Computed variants of a 70-residue minibinder against the ribosomal silencing factor RsfS

The chosen site on RsfS poses a mixed chemical problem. Ile32, Phe36, Trp76, Val78, Phe96, Tyr97, Leu99, Leu102 and Trp103 offer a broad greasy and aromatic surface, while Glu31, Glu69, Lys101 and Arg106 place charges among them. A binder must cover the first group without leaving the second unanswered. The target is the ribosomal silencing factor RsfS from Candidatus Stercoripulliclostridium, a member of a family that binds the large ribosomal subunit and hinders subunit joining. Every structure and every binding outcome described here comes from computation; none was measured in the laboratory.

Target sequence: MEALALTELIYKVLDDKQGGDIEVVELGQSEIADYFVIATGKNFNHVRALAEEVEDKLAAQGVLATRREGLREGRWVVIDYDNVIVHIFSADTREFYCLEKLWKSRNTKSASDSKSE

Starting binder sequence: SPKERMREALVEELKELYAPRRKELEAAGASEDELMQVLIDEAYPLFKEKGITNFTWAEMMDIVMEVQAQ

The predicted pose of the binder on its target:
Amino acid sequence: MEALALTELIYKVLDDKQGGDIEVVELGQSEIADYFVIATGKNFNHVRALAEEVEDKLAAQGVLATRREGLREGRWVVIDYDNVIVHIFSADTREFYCLEKLWKSRNTKSASDSKSE
Amino acid sequence: SPKERMREALVEELKELYAPRRKELEAAGASEDELMQVLIDEAYPLFKEKGITNFTWAEMMDIVMEVQAQ
């Protein structure tokens, strides 16, 4: 499955399971991945449930994660699909790391600065 | 512990790799977020390539943030 299509599927799964503040980040020219999908769970049980739902729905379509981290603690779960990496946070952990902020200015401010207003 | 020694070694290696790059980027007017992005891009292959698969994203980010703060 192509990275963008996989990203859109993951977004829908998280949204259907009431994931908070779902953000897709395009990394551009990075060796890490093509996209991040970032979401917030209400508590550690919801974080784990979101992660399990993503894996269950993607496995039903023959897509398996190559790596998974943090499920036990439910504060920062990472599900690695190679070209797409899913990050599911508790709210306080998301605020602490601010991961999406790092690439946000690259995608948004460059377009905004070209002929902005 | 062996993991803690590895962590300390990775901090030092990243500092050495990053220091000249940081100076160039700061001179070019890079923001703190842009500096952090570059550091993460340099750190990620190091963690992956050295077979240090026991380090999580959280552990890698903690190291990166330590390097950036210095």
């Amino acid at each position: 499955m192509e990275a963008l299509a996989l990203t859109e599927l993951i977004y829908k799964v998280l949204d259907d399971k009431q994931g908070g503040d779902i953000e897709v980040v395009e990394l551009g020219q990075s060796e890490i991945a093509d996209y991040f999908v970032i979401a917030t769970g209400k508590n550690f049980n919801h974080v784990r449930a979101l992660a399990e739902e993503v894996e269950d729905k993607l496995a039903a379509q023959g897509v398996l994660a190559t790596r998974r981290e943090g499920l036990r603690e439910g504060r920062w779960v990472v599900i690695d699909y190679d070209n797409v990496i899913v990050h599911i946070f508790s709210a306080d952990t998301r605020e602490f790391y601010c991961l999406e902020k790092l690439w946000k200015s690259r995608n948004t401010k460059s377009a905004s600065d070209s002929k902005s207003e | 512990s062996p993991k803690e020694r590895m962590r300390e070694a990775l901090v030092e290696e990243l500092k050495e790799l990053y220091a000249p790059r940081r100076k160039e980027l700061e001179a070019a007017g890079a923001s703190e977020d842009e500096l952090m992005q570059v550091l993460i891009d340099e750190a990620y292959p190091l963690f992956k390539e050295k077979g240090i698969t026991n380090f999580t994203w959280a552990e890698m980010m903690d190291i990166v943030m330590e390097v950036q703060a210095q």

In the starting model, the binder uses its second and third helices. On helix 2, Asp33, Met36, Gln37, Ile40, Asp41 and Tyr44 face the target; on helix 3, Trp57, Ala58, Met61, Asp62 and Met65 do so, with Thr56 in the loop just before. Each design below is compared with the parent, the best design so far.

Design 1. The edits are Asp62Leu and Met65Val, both on helix 3. In the parent, Asp62 hydrogen-bonds to target Tyr97, and Met65 lies against target Phe96 and Tyr97. The pair yields a binder predicted to grip the target far less firmly than the parent does. The model finds no reliable placement for either new side chain. A likely factor is that leucine cannot replace the hydrogen bond to Tyr97. The parent is unchanged.

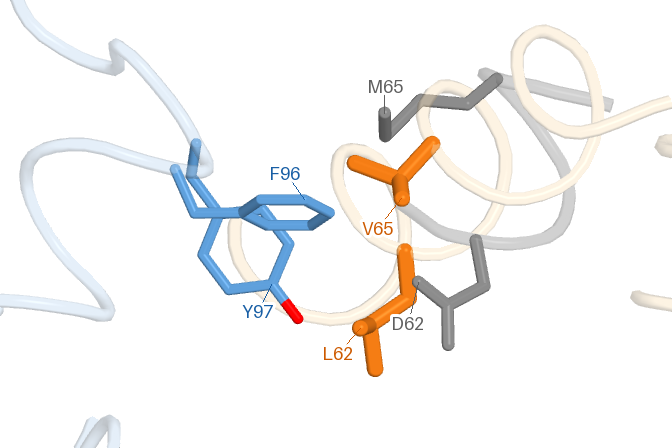
Asp62Leu and Met65Val near target Phe96 and Tyr97, with old side chains in gray, new ones in orange and target residues in blue. The close-ups each come from a single predicted structure, whose polar contacts are dashed; the text follows the consensus of the predictions, so the two can differ.

Design 2. The edits are Tyr44Phe on helix 2 and Met61Val on helix 3. Tyr44 rests on target Ile32; Met61 spans target Trp76, Tyr97 and Leu99. The computed binding outcome, with the parent as the point of comparison, is a large loss. The new contacts cannot be read, since the modelled complex is not settled. Valine is shorter than methionine and probably covers less of the three-residue patch. The parent stands.

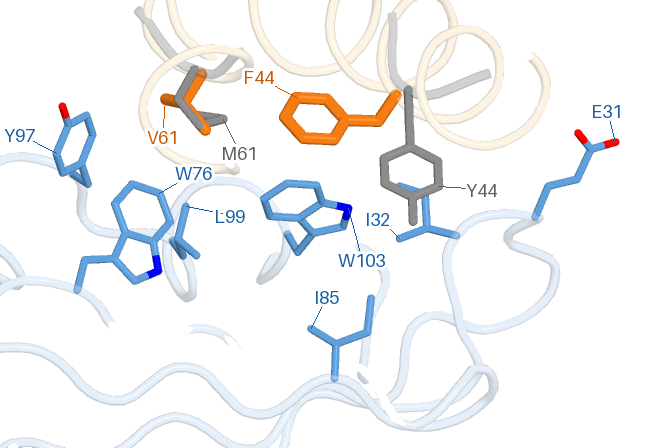
Met61Val and Tyr44Phe, drawn with target residues including Ile32, Trp76, Tyr97 and Leu99.

Design 3. Three edits come together: Phe55Tyr in the loop, and Ala58Gly and Met61Gln on helix 3. Phe55 only grazes target Glu69, Ala58 touches Trp76, and Met61 covers Trp76, Tyr97 and Leu99. Between this variant and the parent, the predicted advantage lies heavily with the parent. No trustworthy arrangement of the new residues emerges. Glutamine brings a polar group to a largely nonpolar patch, which plausibly contributes. The parent is retained.

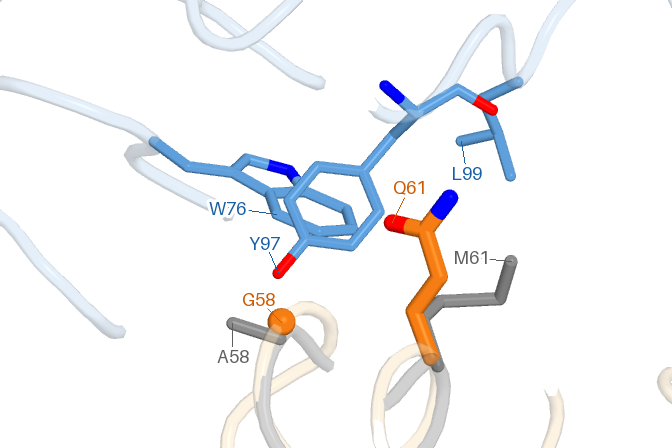
Met61Gln and Ala58Gly near target Trp76, Tyr97 and Leu99, with the variant laid onto the earlier design's pose.

Design 4. The edits are Asp33Asn and Tyr44Phe, both on helix 2. Asp33 forms a salt bridge with target Lys101 and also touches Leu102; Tyr44 sits on Ile32. Introducing the pair is predicted to lower the binder's affinity for the target sharply. Phe44 still covers Ile32, but Asn33 holds no steady contact. Nearby, Gln37 trades its packing on Trp103 for a hydrogen bond to the backbone of Leu102, and Asp41 loses its hydrogen bond to Ser30. The loss of the negative charge facing Lys101 is a reasonable suspect. The parent is unchanged.

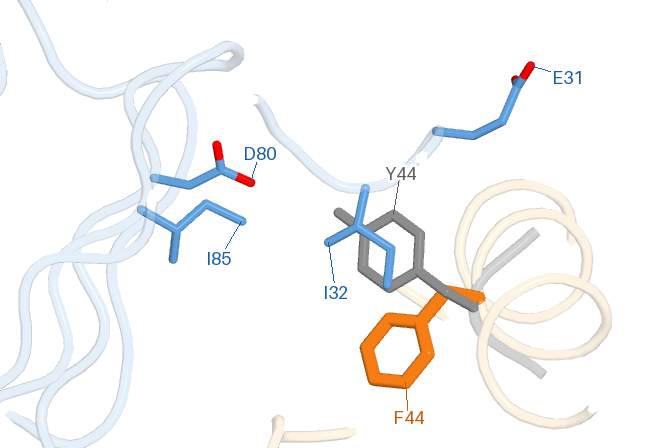
Tyr44Phe with target Glu31, Ile32, Asp80 and Ile85.

Design 5. The edits are Trp57Lys and Asp62Met on helix 3. Trp57 fills the space among target Ile32, Phe36, Trp76, Val78 and His87, while its backbone hydrogen-bonds to Glu69; Asp62 bonds to Tyr97. The variant is predicted to bind much more weakly than the parent. Its interface is not confidently modelled, so no replacement contacts can be assigned. Lysine puts a charge where a large aromatic ring had met mostly nonpolar neighbors, a probable cost. The parent remains in place.

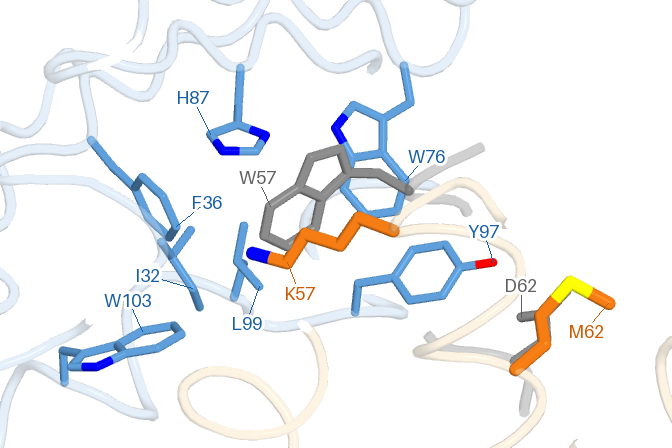
Trp57Lys and Asp62Met among target residues including Phe36, Trp76, His87 and Tyr97, with the variant laid onto the earlier design's pose.

Design 6. The edits are Gln37Met and Tyr44Met on helix 2. Gln37 lies on target Trp103, and Tyr44 on Ile32. This variant is expected to hold the target far less firmly than the parent. The model does not commit to a position for either methionine. Both edits remove polar groups, which may matter, but the contacts cannot confirm it. The parent is kept.

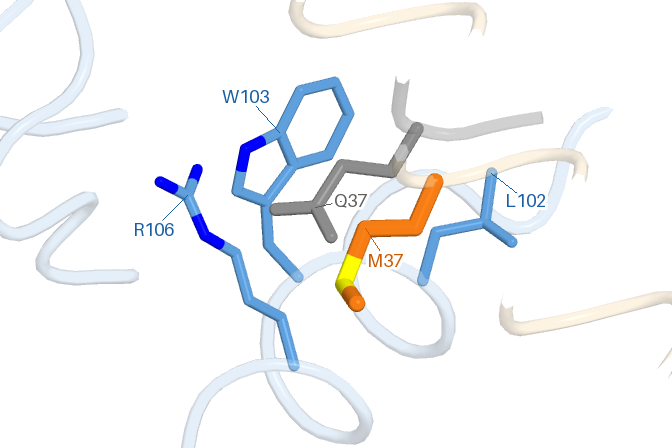
Gln37Met near target Leu102, Trp103 and Arg106.

Design 7. The edits are Gln37Arg and Ile40Val on helix 2. Both original residues rest on target Trp103. Relative to the parent, the computed binding outcome is a gain. Arg37 now covers Leu102, Trp103 and Arg106, although its positive charge lies close to that of Arg106. Val40 retains only marginal contact, and Trp57 additionally touches Glu69. The longer reach of arginine probably outweighs the proximity of like charges. Both edits carry forward into the new parent.

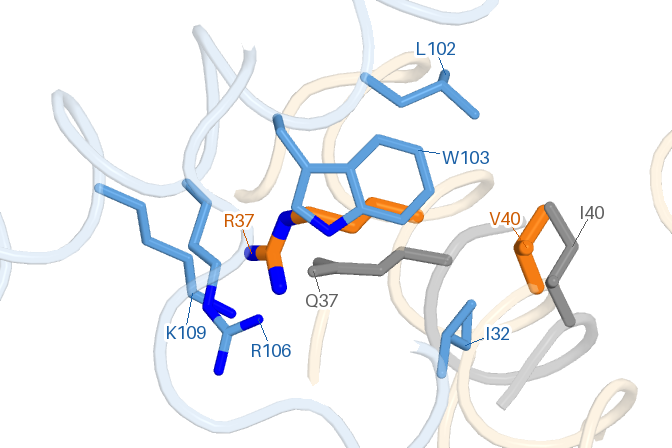
Gln37Arg and Ile40Val beside target Ile32, Leu102, Trp103, Arg106 and Lys109.

Design 8. The edits are Met36Gln and Tyr44Met on helix 2, with Ala58Tyr on helix 3. Met36 covers target Leu102, Tyr44 covers Ile32, and Ala58 makes a small contact with Trp76. Set against the parent, the variant comes off much worse in predicted binding. None of the three new side chains is placed reliably. Glutamine is a poorer match than methionine for nonpolar Leu102, one possible contribution among three. The parent is unchanged.

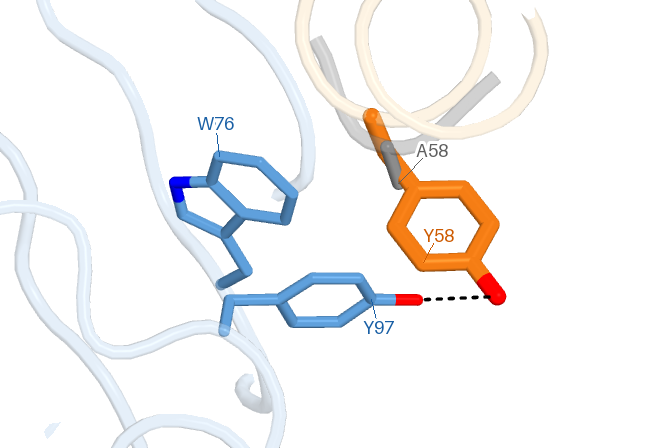
Ala58Tyr with target Trp76 and Tyr97.

Design 9. The edits are Met36Tyr and Asp41Trp on helix 2. Met36 sits against target Leu102; Asp41 hydrogen-bonds to Ser30. Introducing both is predicted to lower affinity for the target by a wide margin. The variant's interface cannot be resolved with confidence. Tryptophan removes the acidic group that met Ser30 and adds considerable bulk, a plausible source of trouble. The parent stands.

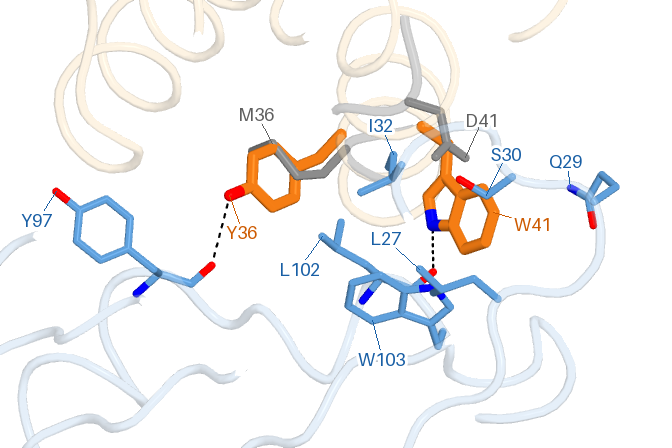
Asp41Trp and Met36Tyr, drawn with target residues including Ser30, Ile32, Leu102 and Trp103.

Design 10. The edits are Leu25Phe on helix 1 and Glu34Asn on helix 2. Leu25 has no steady contact with the target, and Glu34 comes only marginally near Ser105. The variant is predicted to bind more weakly than the parent, though not drastically so. Neither new residue engages the target steadily, and Arg37 withdraws from Arg106. That shift relieves a like-charge approach as well as removing a contact, so the contacts do not clearly explain the result. The parent is retained.

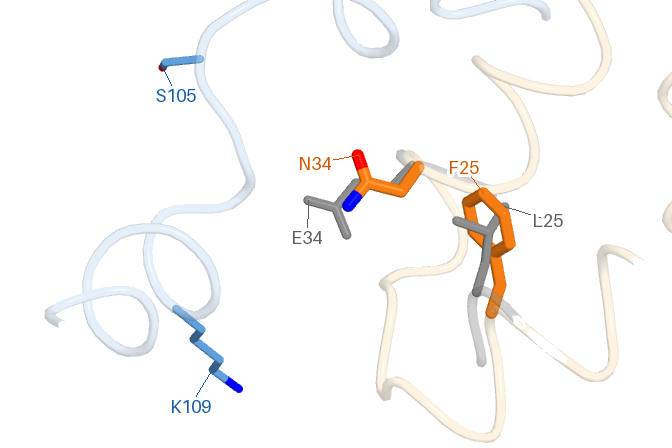
Glu34Asn and Leu25Phe with target Ser105 and Lys109.

Design 11. The edits are Phe55Val in the loop, with Met61Ala and Asp62Ser on helix 3. Phe55 has slight contact with target Glu69, Met61 spans Trp76, Tyr97 and Leu99, and Asp62 bonds to Tyr97. The combination gives a binder modelled as gripping the target far less firmly than the parent. No dependable new contacts can be named. Alanine is much smaller than methionine and likely leaves part of the nonpolar patch uncovered. The parent is unchanged.

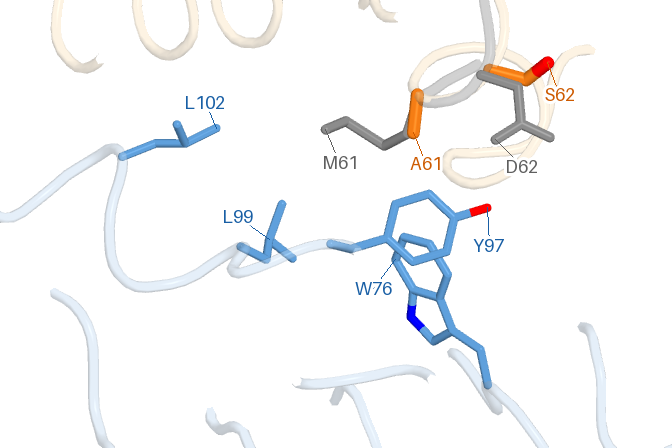
Met61Ala and Asp62Ser near target Trp76, Tyr97, Leu99 and Leu102, with the variant laid onto the earlier design's pose.

Design 12. The edits are Arg37Glu and Asp41Tyr on helix 2. Arg37 covers target Leu102, Trp103 and Arg106, with its charge near that of Arg106; Asp41 bonds to Ser30. With the parent as reference, the predicted outcome is a large loss. Yet Glu37 gains a salt bridge with Arg106 and a hydrogen bond to Trp103, and Tyr41 touches Gln29, Ile32 and Trp103, also bonding to Trp103. The Ser30 bond and Trp57's packing on Glu69 disappear, while the backbone of Phe55 bonds to Arg67. The added contacts do not explain the loss; the bulk of tyrosine at position 41 is one possibility. The parent stays.

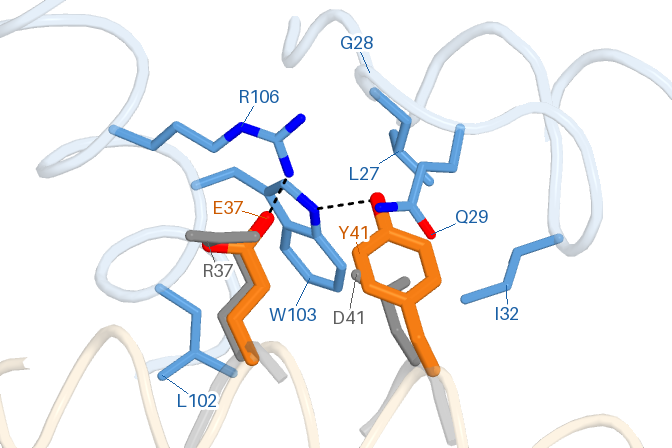
Arg37Glu and Asp41Tyr with target residues including Gln29, Ile32, Leu102, Trp103 and Arg106.

Design 13. The edits are Asp41Glu and Glu49Arg on helix 2, and Ala58Met on helix 3. Asp41 bonds to target Ser30, Glu49 lacks a steady contact, and Ala58 touches Trp76. In predicted binding, the advantage goes to the variant. Glu41 keeps the Ser30 bond, adds one to Trp103 and touches Ile32; Met58 covers both Trp76 and Tyr97; Arg49 only approaches Glu31. Lys48 gains a salt bridge with Glu69 and a backbone hydrogen bond to Arg67, while Trp57 loses its packing on Glu69. The longer side chains at 41 and 58 probably help by reaching more of the target. All three edits enter the new parent.

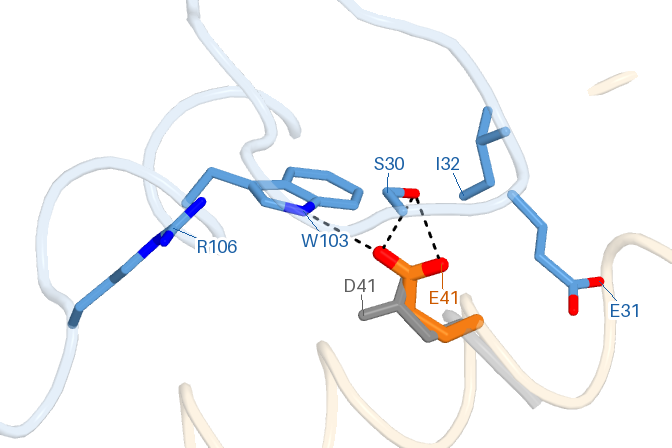
Asp41Glu with target Ser30, Glu31, Ile32, Trp103 and Arg106.

Design 14. The edits are Glu42Met and Pro45Arg on helix 2. Neither original residue makes steady contact with the target. Introducing the two is predicted to raise the binder's affinity. Arg45 forms a salt bridge with target Glu31, whereas Met42 still touches nothing steadily. The backbone of Phe55 now bonds to Arg67, while both Lys48 contacts are lost. Opposite charges at Arg45 and Glu31 offer a likely reason, though Met42's share is unknown. Both edits join the parent.

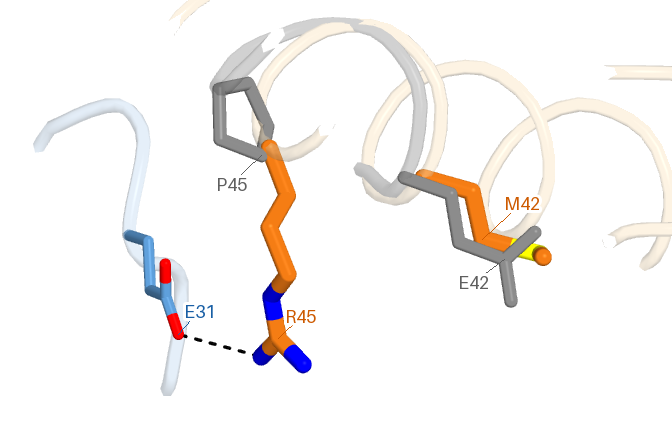
Pro45Arg and Glu42Met with target Glu31.

Design 15. The edits are Arg37Glu on helix 2 and Met65Gln on helix 3. In the current parent, Arg37 packs on target Leu102, Trp103 and Arg106 and its side chain bonds to the backbone of Leu102; Met65 covers Phe96 and Tyr97. The variant is predicted to bind more weakly than the parent. Glu37 keeps the packing and gains a salt bridge with Arg106 and a bond to Trp103, but loses the Leu102 backbone bond. Gln65 retains only Tyr97. Polar glutamine is probably less suited than methionine to this aromatic pair. The parent is unchanged.

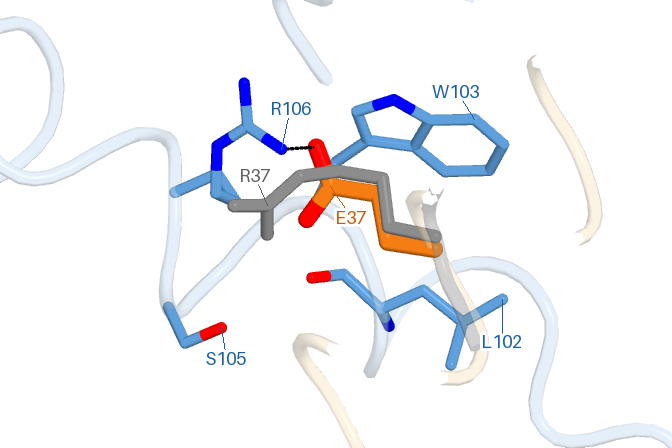
Arg37Glu with target Leu102, Trp103, Ser105 and Arg106.

Design 16. The edits are Met36Ala and Arg37Asn on helix 2, with Phe55His in the loop. Met36 covers target Leu102, Arg37 reaches Leu102, Trp103 and Arg106, and the backbone of Phe55 bonds to Arg67. This variant is predicted to grip the target less firmly than the parent. Ala36 barely reaches Leu102. Asn37 keeps the bond to the Leu102 backbone and gains one to Arg106, but no longer packs on Trp103. The position 55 backbone bond survives. Shorter side chains at 36 and 37 probably cover less surface. The parent remains.

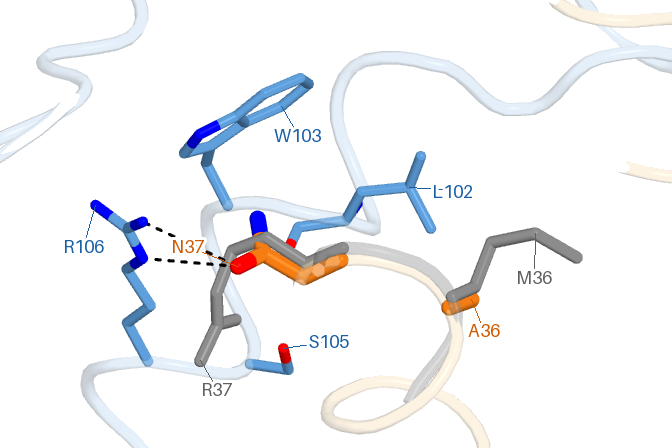
Arg37Asn and Met36Ala near target Leu102, Trp103, Ser105 and Arg106.

Design 17. The edits are Arg37Val and Tyr44Leu on helix 2. Arg37 combines packing on target Leu102, Trp103 and Arg106 with a bond to the Leu102 backbone; Tyr44 covers Ile32. The computed outcome, relative to the parent, is a loss. Val37 still touches all three residues, and Leu44 still touches Ile32. However, the Leu102 backbone bond goes, as do Glu41's bond to Trp103, its packing on Ser30, and Met61's contact with Leu99. Asp33 gains contact with Leu102. Valine's inability to make a side-chain hydrogen bond is a plausible part of the cost. The parent is kept.

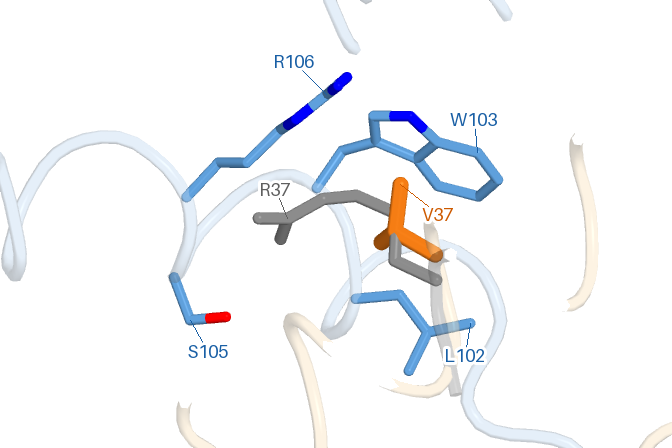
Arg37Val with target Leu102, Trp103, Ser105 and Arg106.

Design 18. The edits are Arg37Asn on helix 2, Phe55Tyr in the loop and Met61Gln on helix 3. Arg37 makes the contacts described for the parent above, the backbone of Phe55 bonds to target Arg67, and Met61 covers Trp76, Tyr97 and Leu99. Predicted binding favors the parent by a wide margin. Asn37 keeps Leu102 but gives up Trp103 and Arg106; Gln61 gives up Leu99; the position 55 backbone bond persists. Reduced nonpolar coverage by Gln61 is a likely contributor. The parent is unchanged.

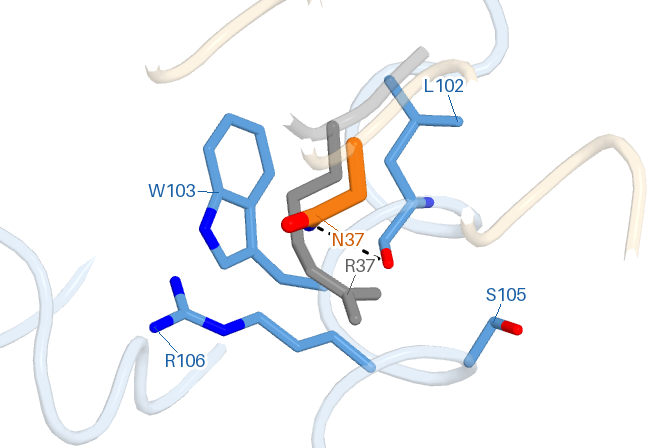
Arg37Asn beside target Leu102, Trp103, Ser105 and Arg106.

Design 19. The edits are Met36Ser and Pro45-derived Arg45Asn, both on helix 2. Met36 covers target Leu102, and Arg45 forms the salt bridge with Glu31. Introducing this pair is predicted to leave affinity for the target about the same. Ser36 barely meets Leu102, while Asn45 replaces the salt bridge with a hydrogen bond to Glu31. That retained polar link may help preserve binding, although opposing effects of the two edits could also cancel. With no clear gain, the parent stays.

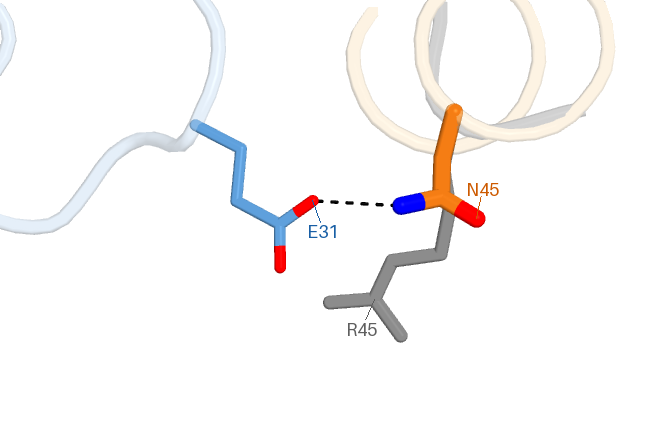
Arg45Asn with target Glu31.

The best design overall is therefore the parent established by design 14. It differs from the start by Gln37Arg, Ile40Val, Asp41Glu, Glu42Met, Pro45Arg, Glu49Arg and Ala58Met, and is predicted to bind far better than the starting binder.

Final binder sequence: SPKERMREALVEELKELYAPRRKELEAAGASEDELMRVLVEMAYRLFKRKGITNFTWMEMMDIVMEVQAQ

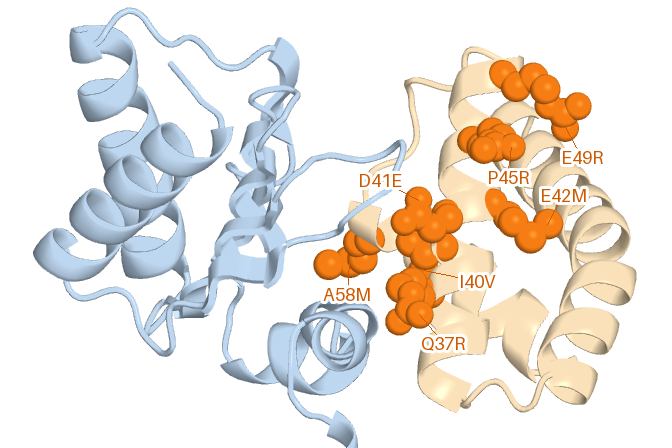
The whole final complex, with the target in pale blue, the binder in pale orange and the side chains that differ from the start as orange spheres.

What this target wants from a binder, as far as the predictions show, is a nonpolar core supported by well-placed polar and charged groups. Every design combines at least two edits, so these lessons concern patterns, not isolated effects.

On helix 3, the predictions favor keeping Trp57 among Ile32, Phe36, Trp76, Val78 and His87, and long, flexible methionines at 58, 61 and 65 against Trp76, Phe96, Tyr97 and Leu99. Smaller or polar replacements at 61 appear only in losing combinations, as do valine and glutamine at 65. Asp62, which bonds to Tyr97, is likewise best left alone: leucine, methionine and serine all accompany large predicted losses.

On helix 2, arginine is the most favored residue seen at 37, where it joins broad packing to a bond with the Leu102 backbone. Glutamate's salt bridge with Arg106 does not rescue either combination that contains it. Position 41 appears to suit a modest acidic side chain, glutamate above all, and bulky tryptophan or tyrosine is best avoided. Tyr44 is worth keeping, since no replacement appears in a winning design, even where contact with Ile32 survives. Asp33, facing Lys101, also merits caution, though it is edited only once, alongside Tyr44.

Position 45 should offer Glu31 a polar partner; arginine and asparagine both seem workable. Position 36 is less certain: methionine covers Leu102, yet serine appears in a tie. Near 55, the backbone bond to Arg67 persists with different side chains, so it gives little guidance on which to choose. Overall, the predictions favor preserving nonpolar coverage first, then adding charges that meet an opposite partner.